# Fitting an antibody to a helical face of ribosomal protein uS15

How do you grip a surface where acidic and basic side chains sit among hydrophobic ones? Water already solvates the charges well, so a binder that covers them has to offer something in return. That was the problem posed by a mostly helical site on small ribosomal subunit protein uS15 from Trichodesmium erythraeum.

Here is the target: MALKQQRKQEIIGEYQTHETDTGSADVQVAMLTEKITKLSAHLRNNKQDYSSQRGLLKMIGKRKRLLTYIQKQNQERYKALITRLGIRG

And here is the starting antibody Fv: VH: EVQLVQSGAEVKKPGSSVKVSCKASGGTFLYYGISWVRQAPGQGLEWMGAITQVNGKTNYAQKFQGRVTITADESTSTAYMELSSLRSEDTAVYYCARESILSPRLDYWGQGTLVTVSS VL: NFMLTQPHSVSESPGKTVTISCTRSSGIIDKGLLQWYQQRPGSAPTTVIYEGSKRPSGVPDRFSGSIDSSSNSASLTISGLKTEDEADYYCQSLDVSSNSLIFGGGTKLTVL

A model of the two together, with the target as the first chain:
């Protein structure tokens, strides 16, 4: 988990030299999708890890709110994004 | 700064396959797509397909379905496009481009790889 | 998939203004899904307009983009034309039904 936060900060630094900012909804959804996938896999083998279960639910909730924001901005971009990321919509 | 560097020019015979590589540096590879676009001599841009790297999901233009395979290797930050059953009309410059997932916009392009298909 | 239709060529004198159209054949053109690329001879394309009207860093403000919903088209407008603007220009959008990128046929801009 600490290495993933260092990786996140490296990504933010690289992204900030590009014209799109680190708060870009599509990058955040992609990062959350990766984290949700990895944490779900961890929890299949560690079902008593209630702290990580709570963290998973928070990430799923955050991704849903970002997807709702994206959908309100442009319905067609939302449809394309969930298809590309394999998110049930 | 983000750079996409492609493999060198190739000369191929009809019926063979070609595999072009696209190595990304100076940026994040995982949270973007890689699109492949070709351009025959004197012609326009033609989208072939893309890979969404975070989950490895591919999407191919119908024209190339069954002949094109797009893959990526996260450990080397490299995407690949393989086109099989080559014909003379496949002679083109093949570009890779980093794809913003949301818009989508091709915000960085490789230098192009000339593939010549001749008897 | 829908088609994006562009004029084959346009020309105009240095210092003047040119507009390149991009008309979508079916369905409604979506500003948020529309890009413009510039391609100089022997070079890869570069983005000059994204999401219908936004300019990437380093693109001069004499490049602008707009949508005309009544004609279902996008326009790239280049004012104060310079000889280095001589290039091929492509519009590009997304067909959501097939999740496919669609390019226009391209427009050769000649600066006379």
């Amino acid at each position: 988990m600490a290495l993933k936060q260092q990786r996140k900060q490296e990504i933010i630094g690289e992204y900030q030299t590009h014209e799109t900012d680190t708060g870009s909804a599509d990058v955040q959804v992609a990062m959350l999708t990766e984290k949700i996938t990895k944490l779900s896999a961890h929890l299949r083998n560690n079902k008593q890890d209630y702290s990580s279960q709570r963290g998973l639910l928070k990430m799923i909730g955050k991704r849903k709110r970002l997807l709702t924001y994206i959908q309100k901005q442009n319905q067609e971009r939302y449809k394309a994004l969930i298809t590309r990321l394999g998110i049930r919509g | 700064e983000v750079q996409l560097v492609q493999s060198g020019a190739e000369v191929k015979k009809p019926g063979s396959s070609v595999k072009v590589s696209c190595k990304a540096s100076g940026g994040t590879f995982l949270y973007y797509g890689i699109s492949w676009v070709r351009q025959a001599p004197g012609q326009g841009l033609e989208w072939m397909g893309a890979i969404t790297q975070v989950n490895g999901k591919t999407n191919y233009a119908q024209k190339f379905q069954g002949r094109v395979t797009i893959t990526a290797d996260e450990s080397t930050s490299t995407a690949y496009m393989e086109l099989s059953s080559l014909r003379s009309e496949d002679t083109a410059v093949y570009y890779c481009a980093r794809e913003s997932i949301l818009s989508p916009r091709l915000d960085y392009w490789g230098q192009g790889t000339l593939v010549t298909v001749s008897s | 998939n829908f088609m994006l239709t562009q004029p084959h060529s346009v020309s105009e004198s240095p210092g003047k203004t040119v507009t390149i159209s991009c008309t979508r054949s079916s369905g409604i053109i979506d500003k948020g899904l529309l890009q413009w690329y510039q391609q100089r001879p022997g070079s890869a394309p570069t983005t000059v307009i994204y999401e219908g009207s936004k300019r990437p860093s380093g693109v001069p403000d004499r490049f602008s983009g707009s949508i005309d919903s009544s004609s279902n088209s996008a326009s790239l407008t280049i004012s104060g034309l310079k000889t280095e603007d001589e290039a091929d220009y492509y519009c590009q959008s997304l067909d959501v039904s097939s999740n496919s990128l669609i390019f226009g046929g391209g427009t050769k801009l000649t600066v006379l």

All structures and binding effects were computed, and none was tested at the bench. I'll call the binder's heavy and light chains HC and LC, each numbered sequentially.

## 1. HC D107T

The HC D107T variant was predicted to associate about as readily as the starting design. In CDR-H3, Asp107 had no steady partner, whereas threonine hydrogen-bonded to target Asp21. A hydroxyl suits a carboxylate, but HC Asn55 lost a bond to the target backbone, perhaps offsetting the gain. Aspartate stayed.

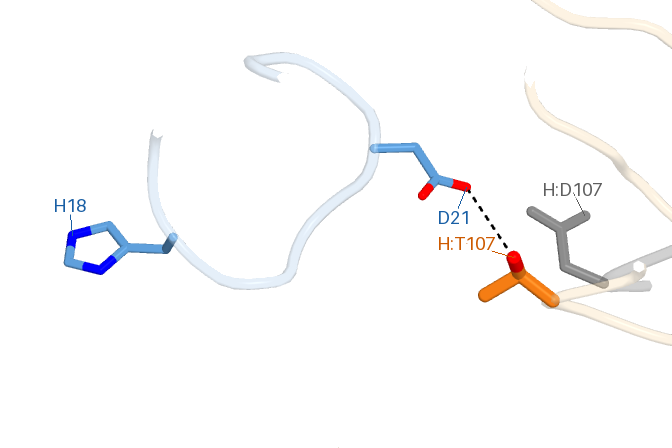
HC D107T near target His18 and Asp21, with the old side chain gray, the new one orange and target residues blue. The close-ups each come from a single predicted structure, whose polar contacts are dashed; a bond that most other predictions lack is treated as absent in the text.

## 2. HC V54N

For HC V54N, expected binding was far weaker than that of the starting design. Val54, in CDR-H2, had rested against target Glu34; with asparagine, the complex could not be modeled reliably. The position probably needed a nonpolar side chain, and valine remained.

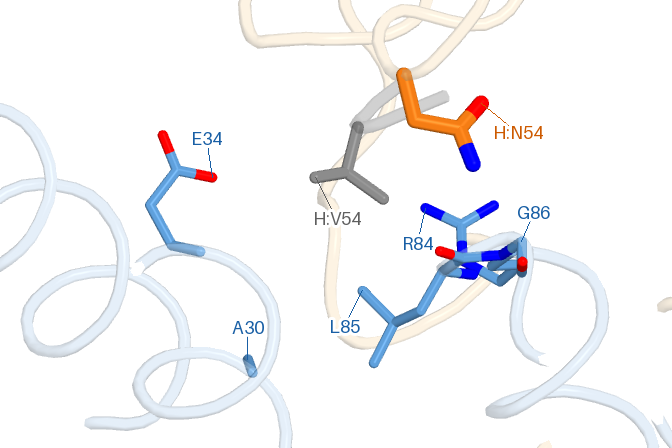
HC V54N with target Ala30, Glu34, Arg84, Leu85 and Gly86.

## 3. HC Y31L

The predicted effect of HC Y31L on binding, judged against the start, was a large reduction. Tyr31, in CDR-H1, had covered target Ala30, Met31 and Glu34 while hydrogen-bonding to that glutamate. The variant had no dependable docking arrangement and was dropped. Leucine lacks both the flat ring and the hydroxyl, and either loss could have mattered.

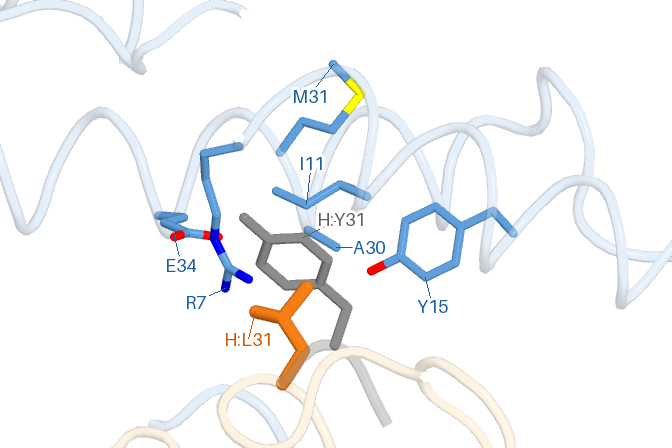
HC Y31L amid target residues including Ala30, Met31 and Glu34.

## 4. HC S100T

In the model, HC S100T bound about as readily as the start. Ser100, in CDR-H3, had hydrogen-bonded to target Asp26, which threonine only grazed. Either that bond was worth little, or new bonds elsewhere to target Arg84 compensated. Serine was kept.

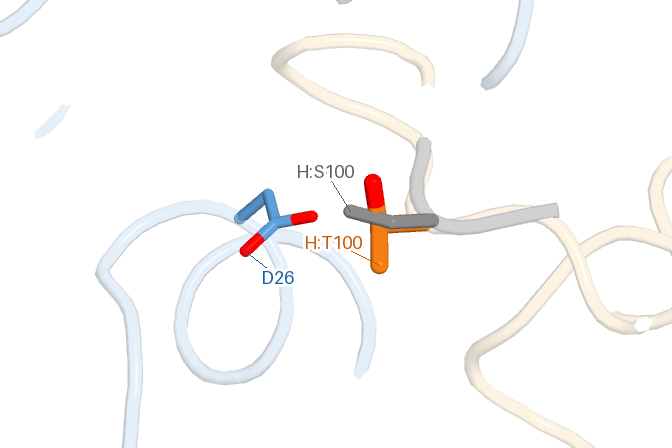
HC S100T beside target Asp26.

## 5. HC K57I and LC D30N

With HC K57I and LC D30N together, expected binding was on par with the start. In CDR-H2, Lys57 had leaned on target Thr83, while isoleucine merely brushed the stretch from Thr83 to Gly86. In CDR-L1, Asp30 had hydrogen-bonded to target Asn74, and asparagine reached Glu76 as well. These shifts may have balanced out, and neither mutation was carried forward.

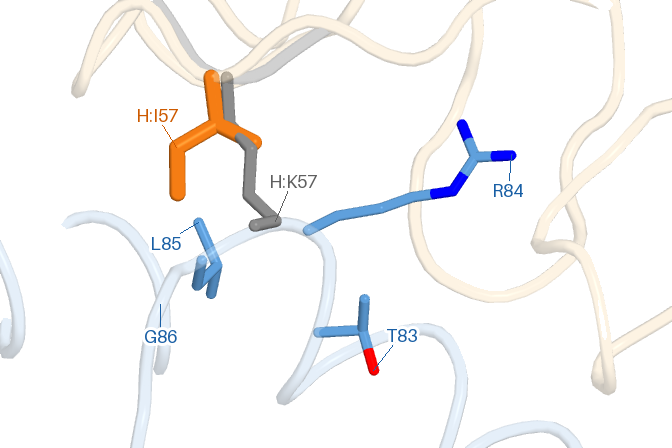
HC K57I alongside target Thr83, Arg84, Leu85 and Gly86.

## 6. HC Y31F and HC L102Y

The computed effect of HC Y31F with HC L102Y was a reduction in binding relative to the start. HC Phe31 still touched target Ala30 and Glu34 and added Arg7 and Ile11, but lost Met31 and the hydrogen bond to Glu34. In CDR-H3, Tyr102 kept leucine's packing against target Asp26, Ile70 and Arg77 and added Leu81, yet lost its backbone bonds to Asp26 and Arg77.

Extra packing apparently did not repay the missing hydrogen bonds, although we cannot blame either mutation alone. Both were set aside.

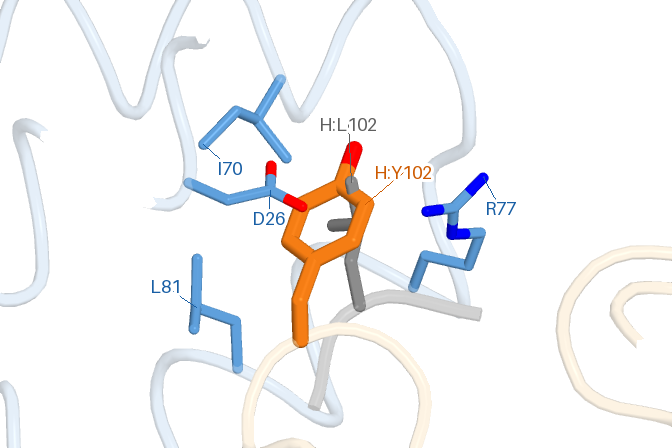
HC L102Y among target Asp26, Ile70, Arg77 and Leu81.

## 7. HC I101L

The HC I101L variant was predicted to associate more readily than the start, and it became the best design so far. Ile101, in CDR-H3, had lain against target Leu81 and Arg84; leucine lay against Leu81 and Leu85. Moving the branch one carbon outward plausibly made a better fit to those two hydrophobic side chains. Meanwhile, the backbone of LC Gly32 gained a hydrogen bond to target Arg77, and that of HC Leu102 lost one to target Asp26.

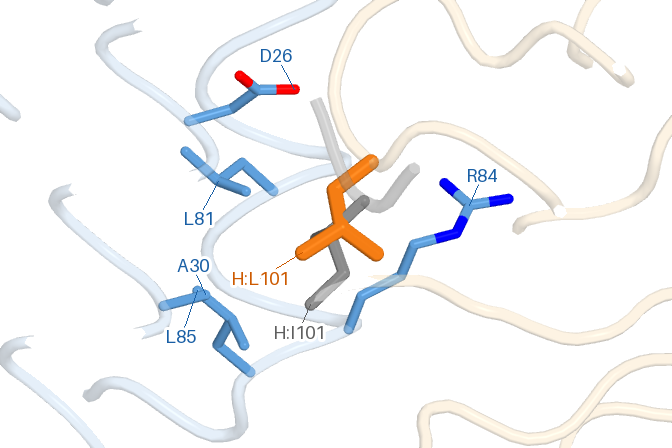
HC I101L with target Asp26, Ala30, Leu81, Arg84 and Leu85.

## 8. LC D30N

For LC D30N alone, expected binding matched that of the best design so far. Again, asparagine kept aspartate's bond to target Asn74 and added one to Glu76, as an amide donor can. The binder also shifted on the target. The added bond may simply have replaced one to water, and aspartate was retained.

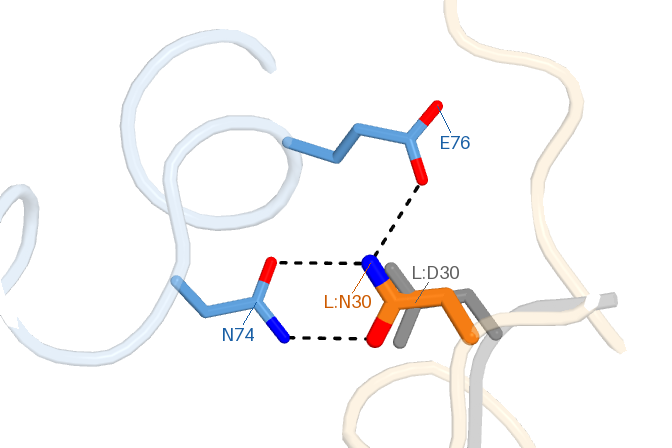
LC D30N next to target Asn74 and Glu76.

## 9. LC G32N and LC V96R

The modeled effect of LC G32N plus LC V96R was a large loss of binding against the best design so far. Gly32, in CDR-L1, had bonded through its backbone to target Arg77, and Val96, in CDR-L3, had nestled against target Glu76 and Lys79. No trustworthy complex emerged, so crowding by either larger side chain is only a guess. Neither mutation was kept.

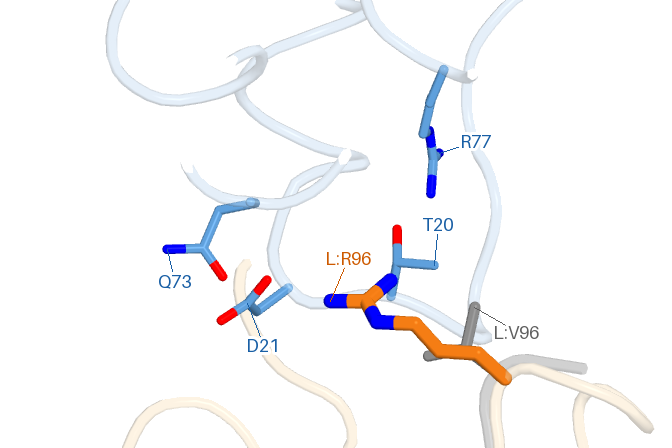
LC V96R with target Thr20, Asp21, Gln73 and Arg77, the old binder laid onto the new pose.

## 10. HC Y31N

The HC Y31N variant was predicted to associate far less readily than the best design so far. By now the tyrosine covered target Val27 as well as Ala30, Met31 and Glu34, still bonding to the last. Asparagine left the binder's placement uncertain. A small hydrogen-bonding group seemed no more able to replace the aromatic side chain than leucine had been, so tyrosine stayed.

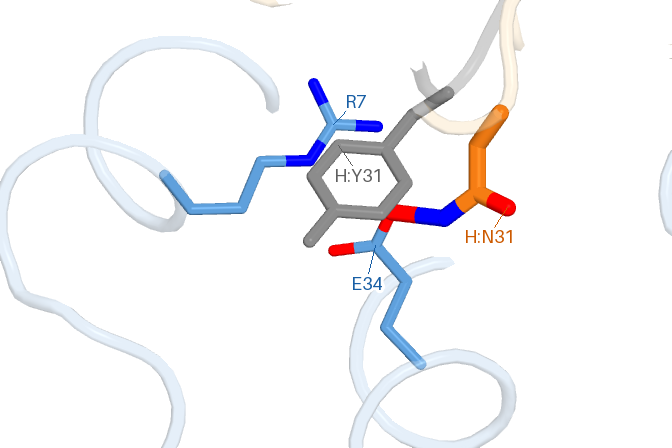
HC Y31N with target Arg7 and Glu34, the old binder superimposed on the new pose.

## 11. HC L30K and HC P104A

For HC L30K with HC P104A, expected binding was far stronger than that of the best design so far, and both were carried forward. In CDR-H1, Leu30 had only skimmed target Glu34. Lysine lay along it and formed a salt bridge, despite the nearby positive charge of target Lys38. At position 104 in CDR-H3, proline and alanine alike scarcely reached target Arg84.

Elsewhere, the backbones of HC Leu101 and Leu102 gained bonds to target Arg84 and Asp26, respectively, though HC Leu101 left target Leu81. The salt bridge is the tempting explanation, but removing proline may also have let the loop settle, and no variant separated the two.

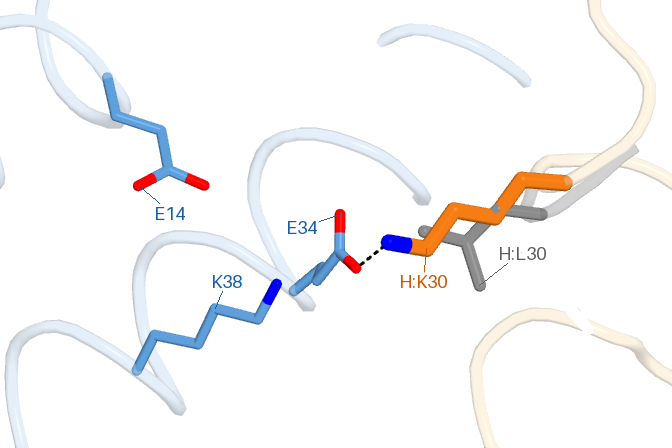
HC L30K near target Glu14, Glu34 and Lys38.

## 12. HC R105Y

The predicted effect of HC R105Y on binding, judged against the best design so far, was neutral. Neither side chain at this CDR-H3 position steadily engaged the target, which may explain the indifference. HC Ser100 regained its bond to target Asp26, but arginine was kept.

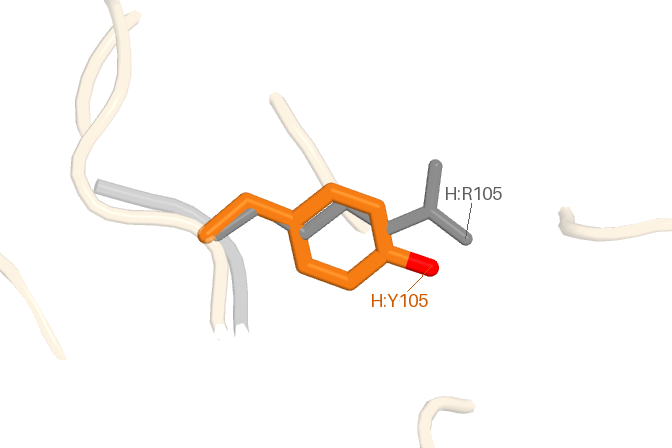
HC R105Y, with no target residue close enough to draw.

## 13. HC V54I

The HC V54I variant was computed to associate as readily as the best design so far. Isoleucine preserved valine's contact with target Glu34 and extended to Ala30. Recall the asparagine variant: nonpolar character appeared to matter more here than an extra carbon. Valine remained.

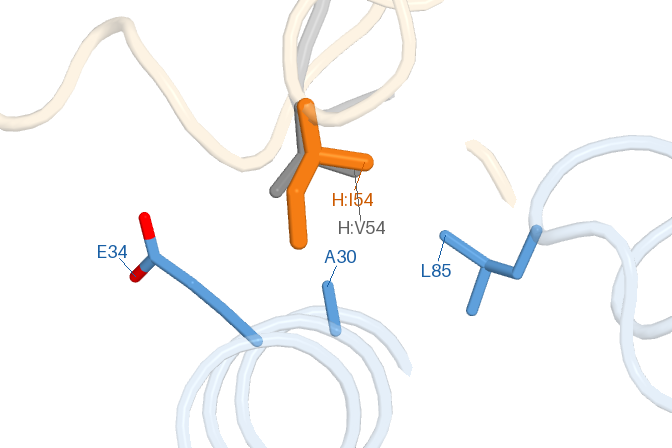
HC V54I beside target Ala30, Glu34 and Leu85.

## 14. HC I34A

For HC I34A, expected binding was slightly stronger than that of the best design so far, and the mutation was kept. Neither isoleucine nor alanine made lasting target contact from this CDR-H1 position. HC Ser100 recovered its bond to target Asp26, but that had also happened in neutral variants, so the contacts did not explain the gain.

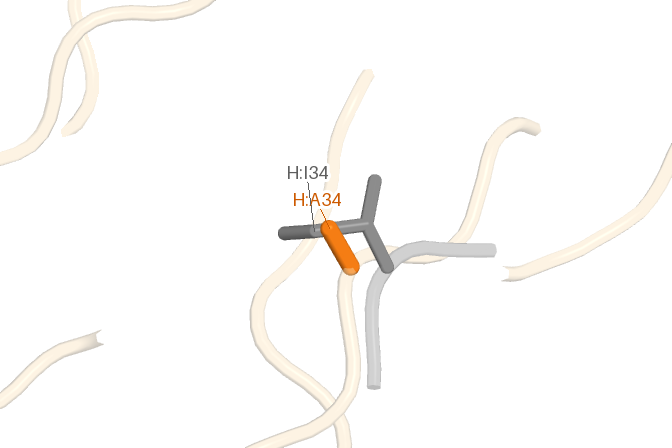
HC I34A, with no target residue near enough to show.

## 15. LC S57K

The modeled effect of LC S57K on binding was neutral relative to the best design so far. This CDR-L2 position had no stable target contact before or after, so the added charge apparently found no partner. Contacts shifted elsewhere, with HC Thr28 meeting target Thr22 and HC Tyr31 leaving target Val27. Serine stayed.

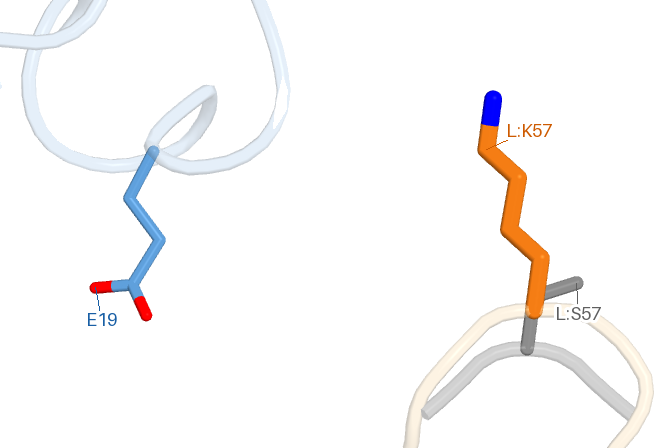
LC S57K with target Glu19.

## What this target wants from a binder

The best design overall carried HC L30K, I34A, I101L and P104A. Its interface was modeled with confidence, and its predicted binding was far stronger than at the start.

Here is its sequence: VH: EVQLVQSGAEVKKPGSSVKVSCKASGGTFKYYGASWVRQAPGQGLEWMGAITQVNGKTNYAQKFQGRVTITADESTSTAYMELSSLRSEDTAVYYCARESLLSARLDYWGQGTLVTVSS VL: NFMLTQPHSVSESPGKTVTISCTRSSGIIDKGLLQWYQQRPGSAPTTVIYEGSKRPSGVPDRFSGSIDSSSNSASLTISGLKTEDEADYYCQSLDVSSNSLIFGGGTKLTVL

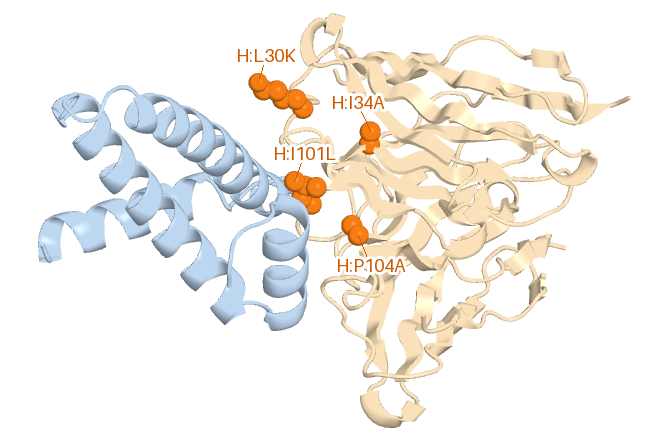
The whole final complex, with the target pale blue, the binder pale orange and side chains that differ from the start as orange spheres.

Around target Glu34, the predictions favored tyrosine at HC 31, offering both a ring and a hydroxyl, and a branched nonpolar residue at HC 54. They also favored a salt-bridging lysine at HC 30, at least when paired with alanine at HC 104. Near target Leu85, they preferred leucine to isoleucine at HC 101, and away from the interface they leaned slightly toward alanine at HC 34.

In the final model, HC Leu102 covered target Asp26, Arg77 and Leu81, while LC Val96 met target Glu76, Lys79 and Ala80. HC Glu99 and LC Glu51 paired with target Arg84 and Arg77, respectively, although neither acid was varied.

The predictions argued against leucine or asparagine at HC 31, asparagine at HC 54, and two combinations: HC Y31F with L102Y, and LC G32N with V96R. An extra hydrogen bond often bought nothing. Overall, they favored well-fitted hydrophobic side chains with complementary charges alongside.